The starting design was an 88-residue helical minibinder, seated against its target, a SnoaL-like domain-containing protein from Alphaproteobacteria, through its first, third and fourth helices and its C-terminal tail. Every structure and every effect on binding described here was computed rather than measured.

The target sequence: MADLETRIARLEAESEIRKLKARYLNACDAKDVEAIRACFTPDAELDYQPVGKFGPDGLIEAFTQIAVNSPIVDVHQIHNGEIEIVDADTATARWSLGFSTYDPRAGSFRLIGSFYHDEYVRTPEGWRVSKSTHEPRTIVDGTIGEGGVSARSILG

The starting binder: GELDRRILKAFLKLVRAAAEFVDVKYKIGDANHPRVVALEDEVRRLAQALLDESEKTTAPRYDLQRKILRQALAEGKYEFLFSLFGGF

The predicted pose of the binder on its target:
Amino acid sequence: MADLETRIARLEAESEIRKLKARYLNACDAKDVEAIRACFTPDAELDYQPVGKFGPDGLIEAFTQIAVNSPIVDVHQIHNGEIEIVDADTATARWSLGFSTYDPRAGSFRLIGSFYHDEYVRTPEGWRVSKSTHEPRTIVDGTIGEGGVSARSILG
Amino acid sequence: GELDRRILKAFLKLVRAAAEFVDVKYKIGDANHPRVVALEDEVRRLAQALLDESEKTTAPRYDLQRKILRQALAEGKYEFLFSLFGGF
């Protein structure tokens, strides 16, 4: 039986990791590149389909080109977190992502349902993402026009 | 690996060009304007270049990328390419 201090520390770690994941996605929605970068270890390994593999510098460059330099409006909603505290300084999690975006230039939208598989490490400044995969499960694209909405499945 | 780095480089070139294409097309409001046509041609070329790189591997992580690129090239429709890769 783990002692009370160990049990509390695991619950606190889970809470901090849940806050970290929310902070990352809120920073994405706010287009706050410095807040996004701060969520990762400097050497984090990312495998984000359909883009590819990169570190934090590659993430920031891709995000800048897709979101920051455009008028798109993004909302990331994280759900179904299953967090495992491996030891005092390491953890893993899986998450379901609900994502929507709208581009007012073309009147286009996209809905993505996807999974994250994350690894976390505890640093002197707090918990950080050290490895993350993003795996799309469903993708619907569409347009909103005077004739109504048209949409199609790209994945799923 | 080295192929993964080449694919990322080609991806970033495509996304930058696609973003410019959409922005200019929206601002001009005429798909047949010579500048819009030139940007679309560049996006098509870069989409093919990225597909050529990602077809050098059968790794499942690139299945969706290849599908998206093949569809855009087959349809001749590129305006949503930059946003099709988002959501992370």

Binder helix 1 laid L8, F11 and L12 against target F54, V51 and A62, respectively, and ran on toward a target loop bearing R105. Helix 3 crossed target P50, with binder Q65 hydrogen bonding to the backbone there. Helix 4 lay along the target strand carrying S108 and R110, and the binder's last residue, F88, sat among target Y48, V51, L59, I66 and H134. This design was the first running best.

The first trial, R16->K/V22->I/D23->S/G76->D, left predicted binding about the same. Binder R16 had formed a salt bridge with target E61, whereas the lysine only grazed target Q65. Farther along helix 1, isoleucine leaned on target R105 as valine had, and S23 turned a faint contact with that arginine into a hydrogen bond. Position 76, in a binder loop, had no lasting contact either way. The loss and the gain may have cancelled, or neither may have mattered much. The starting design stayed in place.

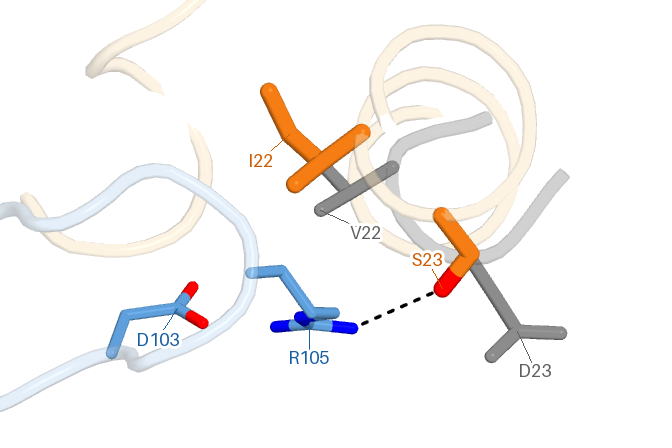
Binder swaps V22->I/D23->S beside target D103 and R105, with old side chains in gray, new ones in orange and target residues in blue. Throughout, dashed lines are the polar contacts of just the one model drawn; only those that persist from model to model count as bonds in the text.

In the second trial, A19->D made the modelled interaction stronger. The alanine, on helix 1, had hardly reached target Q65 and R105. Aspartate formed a salt bridge with R105, along with a hydrogen bond involving the backbone, and elsewhere binder F11 came to rest on target I66. A reasonable inference is that a polar side chain engaged this polar target loop better than a methyl group could. The swap was carried forward.

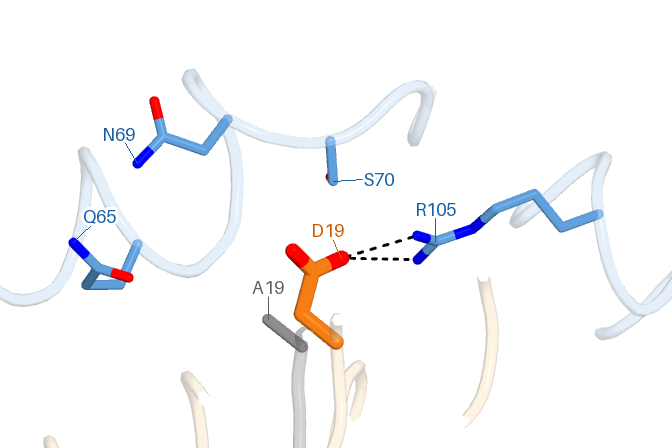
Binder swap A19->D with target Q65, N69, S70 and R105.

The third trial brought in D4->Y/D19->E/D23->E/Y26->E and underperformed the running best in silico. Longer by one methylene, binder E19 hydrogen bonded to target S70 and gave up its links to R105, while E23 picked up a salt bridge to that arginine. Binder Y26 had covered target R105 and A106, but glutamate kept only A106, and binder V22 also lost touch with R105. Position 4 stayed against target K53. Thinner packing around the arginine could explain the decline, although no single swap can be blamed. None was kept.

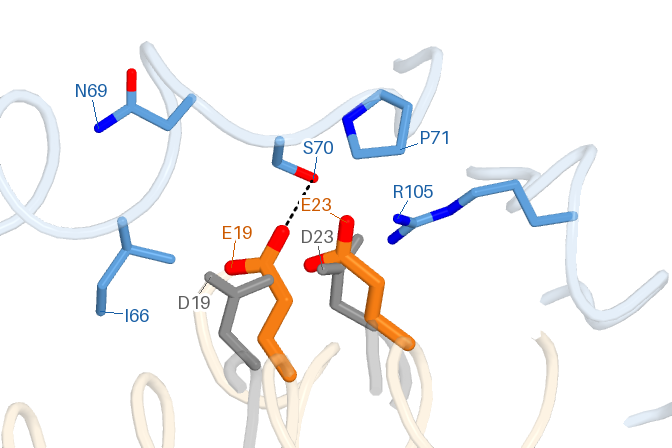
Binder swaps D19->E/D23->E near target I66, N69, S70, P71 and R105.

The fourth trial, F80->L, made no appreciable difference to the modelled interaction. On helix 4, the phenylalanine had spread across target S108, D141, G142 and T143, and the smaller leucine retained only D141. That surface is largely polar, so the ring's extra coverage was probably worth little. The running best kept F80.

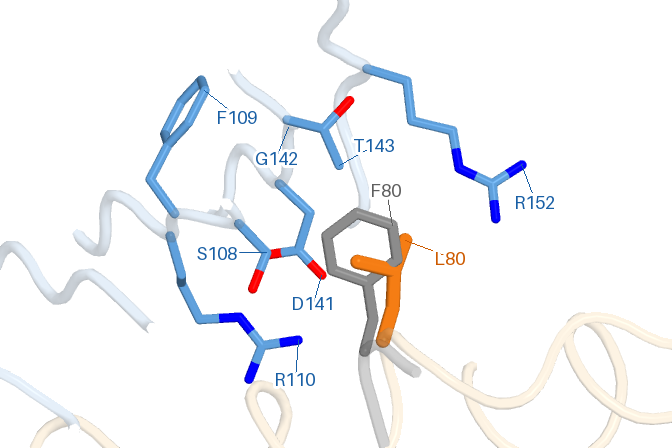
Binder swap F80->L facing target S108, R110, D141, G142 and T143.

In the fifth trial, L64->Y was predicted to impair binding. This helix 3 leucine had nestled into a hydrophobic patch made of target P50, P136, I139 and L155. Tyrosine held on to the prolines but lost the aliphatic side chains. Contacts shifted farther away too: binder F11 and F88 left target I66, while binder F85 gained target A62 and F63. A long, flat ring with a polar tip probably fitted the patch less well than a compact branched chain, and may have disturbed how the binder sat. Leucine stayed.

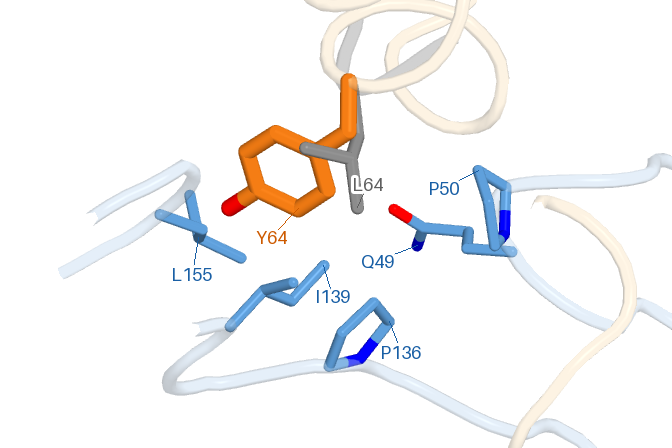
Binder swap L64->Y among target Q49, P50, P136, I139 and L155.

The sixth trial, L12->I/S83->F, outperformed the running best in silico. Binder S83, on helix 4, had offered just a backbone hydrogen bond to target R110. Phenylalanine preserved that bond and lay across target T101, D103, S108, F109 and R110. On helix 1, isoleucine kept the leucine's contacts with target E61 and A62 and added Q65 and I66, although binder F11 and F88 slipped off I66. Covering a strand surface that serine left open is an appealing explanation, since even polar side chains have carbon stems for a ring to rest on. But the swaps came together, so the credit cannot be divided. Both joined the running best.

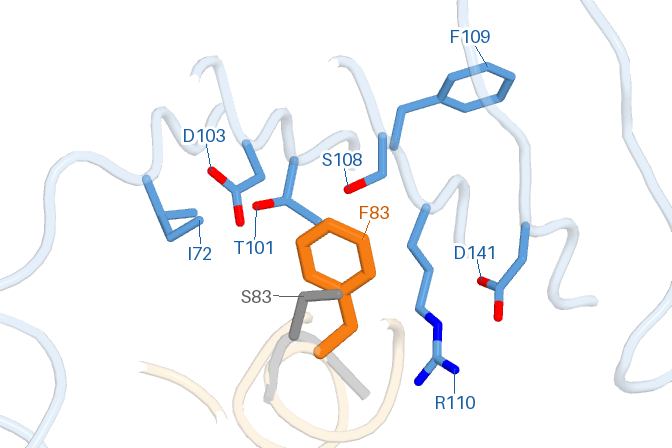
Binder swap S83->F with target I72, T101, D103, S108, F109 and R110.

With the seventh trial, D4->E/R61->D/F82->K/F88->V, the modelled interaction got stronger. Binder F82 had touched target I66 and I72. Lysine stayed against I72 and added a salt bridge to target D103 and a hydrogen bond to S108, which suits a side chain with a greasy stem and a charged tip. Reversing the charge at binder position 61 moved its salt bridge from target D47 to K53, and moved the like-charge pairing the other way. Binder E4 rested on target K53, as aspartate had.

At the tail, binder V88 kept target Y48 and reached F63, but gave up the ring's contacts with V51, L59 and H134. Its backbone hydrogen bonds to target Y24 and Y116 survived, while the one to H76 did not. The lysine's new polar contacts are a plausible source of the gain, though nothing isolated them. All four swaps were carried forward.

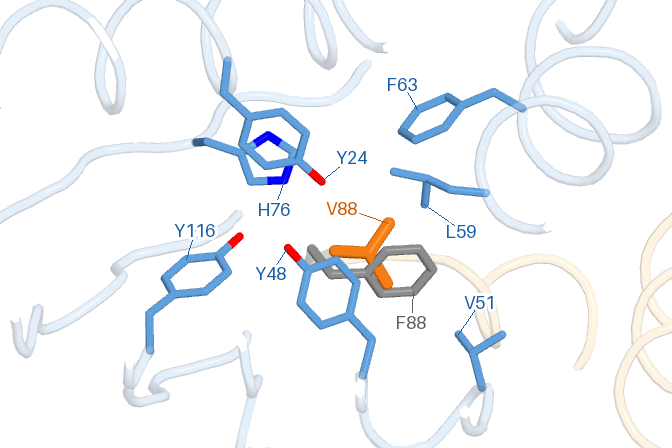
Binder swap F88->V surrounded by target Y24, Y48, V51, L59, F63, H76 and Y116.

The eighth trial, K67->F/F80->H, came out level with the running best in silico. Binder K67 had donated a hydrogen bond to the backbone of target I154, which a phenylalanine side chain cannot do, and the ring merely brushed that residue. Histidine at 80 traded packing on target S108, D141 and G142 for glancing contacts with R110 and D141. Both positions lost contacts at no evident cost, suggesting that neither bore much of the load. The swaps were set aside.

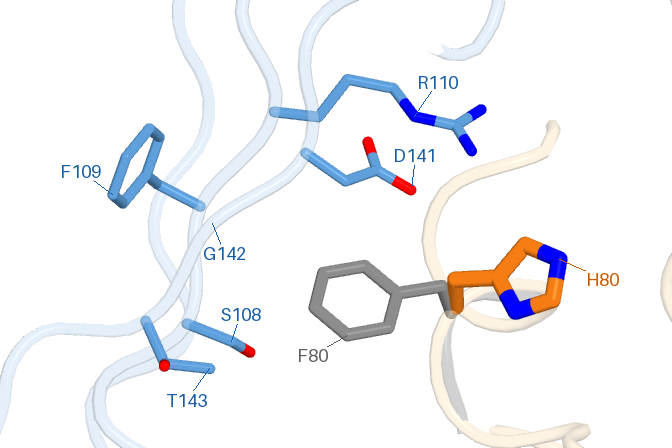
Binder swap F80->H beside target S108, R110, D141 and G142.

Next came V15->M, in the ninth trial, and predicted binding was essentially unchanged. Valine and methionine both lay against target I66 from helix 1, so the longer chain found no new partner. Neighbouring binder R16 gained a hydrogen bond to the backbone of target Q65, without apparent benefit. Valine remained.

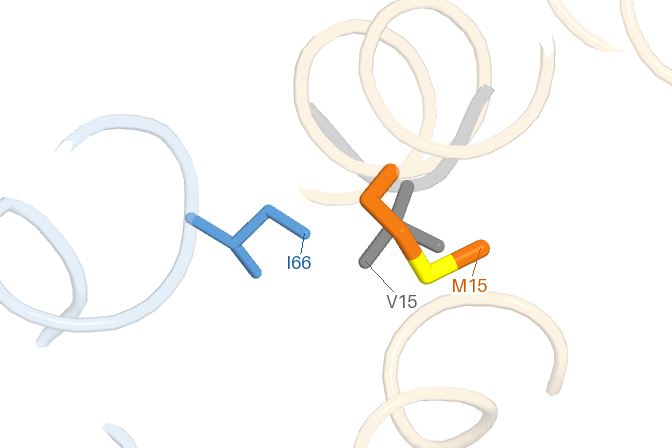
Binder swap V15->M next to target I66.

The tenth trial paired D19->Q/L84->I and neither strengthened nor weakened the modelled interaction. Binder D19 had by now a hydrogen bond to target S70 as well as its links to R105, and glutamine reduced all of these to faint contacts. On helix 4, L84 had pressed on target P50, while isoleucine only skimmed P50, V51 and R110. The contacts do not explain why these losses were tolerated. Neither swap was adopted.

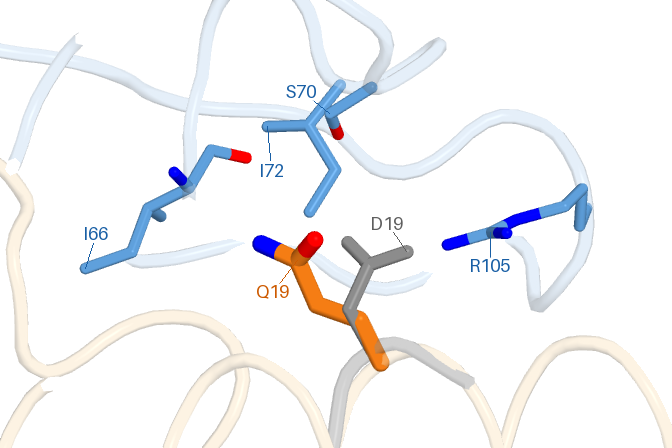
Binder swap D19->Q with target I66, S70, I72 and R105.

In the eleventh trial, E4->W/Q65->W, the modelled interaction got weaker. Binder Q65 had hydrogen bonded to the backbone of target P50 and V51, whereas tryptophan simply rested on P50. Nearby on helix 3, binder D61 lost its packing against target D47 and K53, and Y62 lost its hydrogen bond to the target K53 backbone. Binder W4 kept target K53 and added G52. The likeliest reading is that a bulky ring in place of the amide loosened helix 3, though W4 sat by the same target strand and may have contributed. The running best was retained.

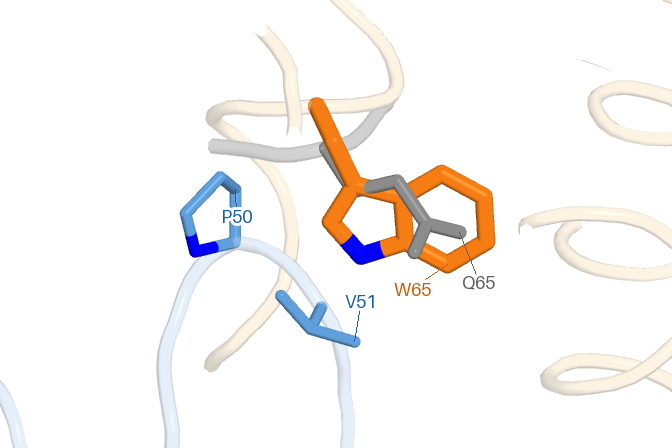
Binder swap Q65->W against target P50 and V51.

The twelfth trial, D23->Q/L84->M, had little effect on predicted binding. In the running best, binder D23 had a salt bridge to target R105, and the neutral glutamine scarcely met that residue. Methionine at 84 made only light contact with target P50, V51 and R110, much as isoleucine had. Both positions appeared forgiving, and both were left as they were.

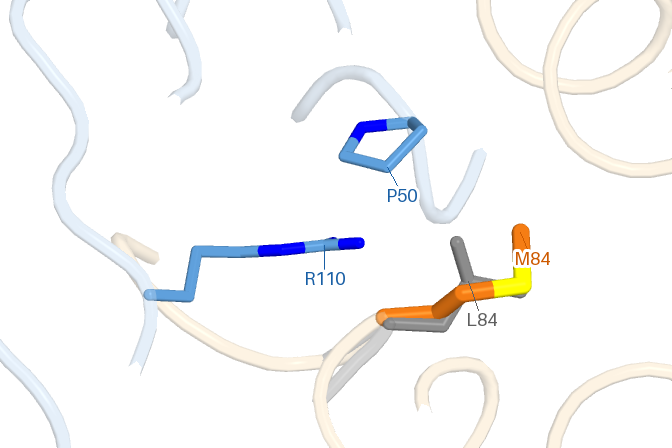
Binder swap L84->M near target P50 and R110.

The thirteenth trial, R16->K/D61->R, roughly matched the running best in silico. Lysine kept the hydrogen bond from binder position 16 to target Q65 but lost the arginine's packing on Q65 and I66. Binder R61 once more paired with target D47 and sat close to K53. Because the target offers opposite charges side by side, either binder charge meets both attraction and repulsion, which may account for the tie. It also hints that the charge reversal was not the main source of the seventh trial's gain. Nothing was carried forward.

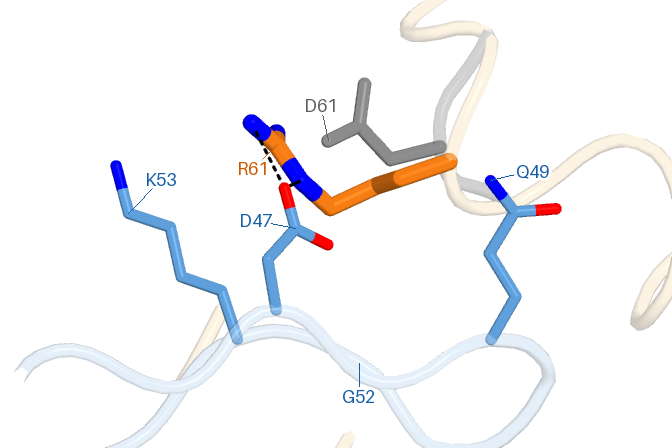
Binder swap D61->R with target D47, Q49, G52 and K53.

The fourteenth trial was D19->Q alone, and the modelled interaction held steady. Glutamine lost the bonds to target S70 and R105 and settled on target I72, which binder K82 no longer touched. So although aspartate had beaten alanine, its charge was dispensable in this later design. Perhaps the new packing compensated, or binder D23 was partner enough for the arginine. Aspartate stayed.

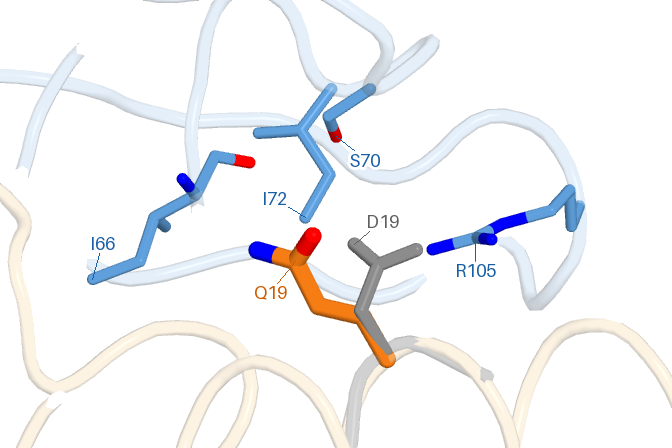
Binder swap D19->Q alongside target I66, S70, I72 and R105.

In the fifteenth trial, D23->Q by itself was predicted to leave binding much as it was. The salt bridge and packing with target R105 dwindled to a slight touch, and no other contacts changed. Binder D19 still paired with that arginine, so one acidic partner may have been sufficient. The swap was not kept.

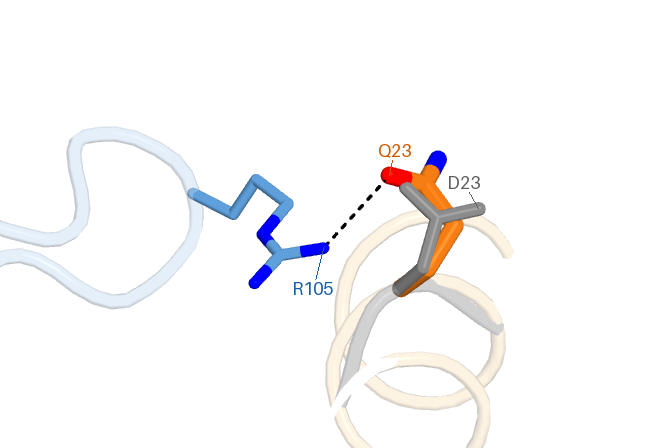
Binder swap D23->Q beside target R105.

The best design overall was therefore the one from the seventh trial. It carried D4->E/L12->I/A19->D/R61->D/F82->K/S83->F/F88->V and outperformed the starting design in silico by a large margin, with a confidently predicted interface.

Its sequence: GELERRILKAFIKLVRAADEFVDVKYKIGDANHPRVVALEDEVRRLAQALLDESEKTTAPDYDLQRKILRQALAEGKYEFLKFLFGGV

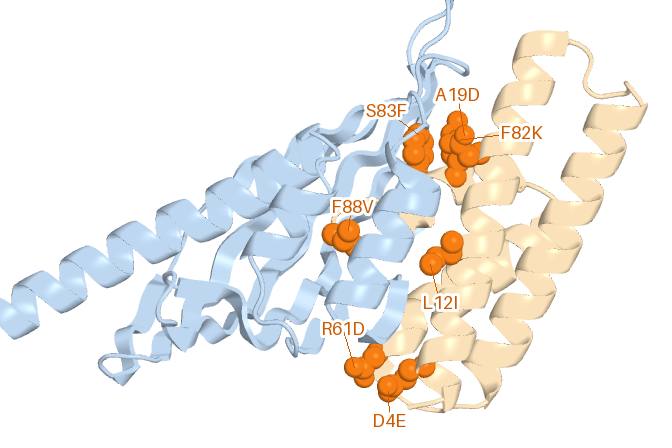
The whole final complex, with the target in pale blue, the binder in pale orange and the side chains that differ from the start as orange spheres.

So what did this target want from a binder? On helix 3, the predictions favored leucine at binder position 64, against target P50, P136 and L155, and probably glutamine at 65, bonding to the target backbone. On helix 1, they favored a hydrophobic face at 8, 11, 12 and 15, followed by a polar residue at 19 near the target R105 loop, where aspartate beat alanine and glutamine later did as well as aspartate. At the far end, the preferred design set K82 by target D103, F83 across the neighbouring strands, and F85 and V88 against the hydrophobic surface around target F63. The support for binder I12, K82, F83 and V88 came only from combined swaps, and positions 8, 11 and 85 were never varied.

Binder positions 15, 16, 23, 61, 67, 80 and 84 each tolerated some change. What the predictions argued against was tyrosine at 64 and, less certainly because they came in groups, tryptophans at 4 and 65 and a run of glutamates at 19, 23 and 26 that cost the binder its aromatic cover over target R105.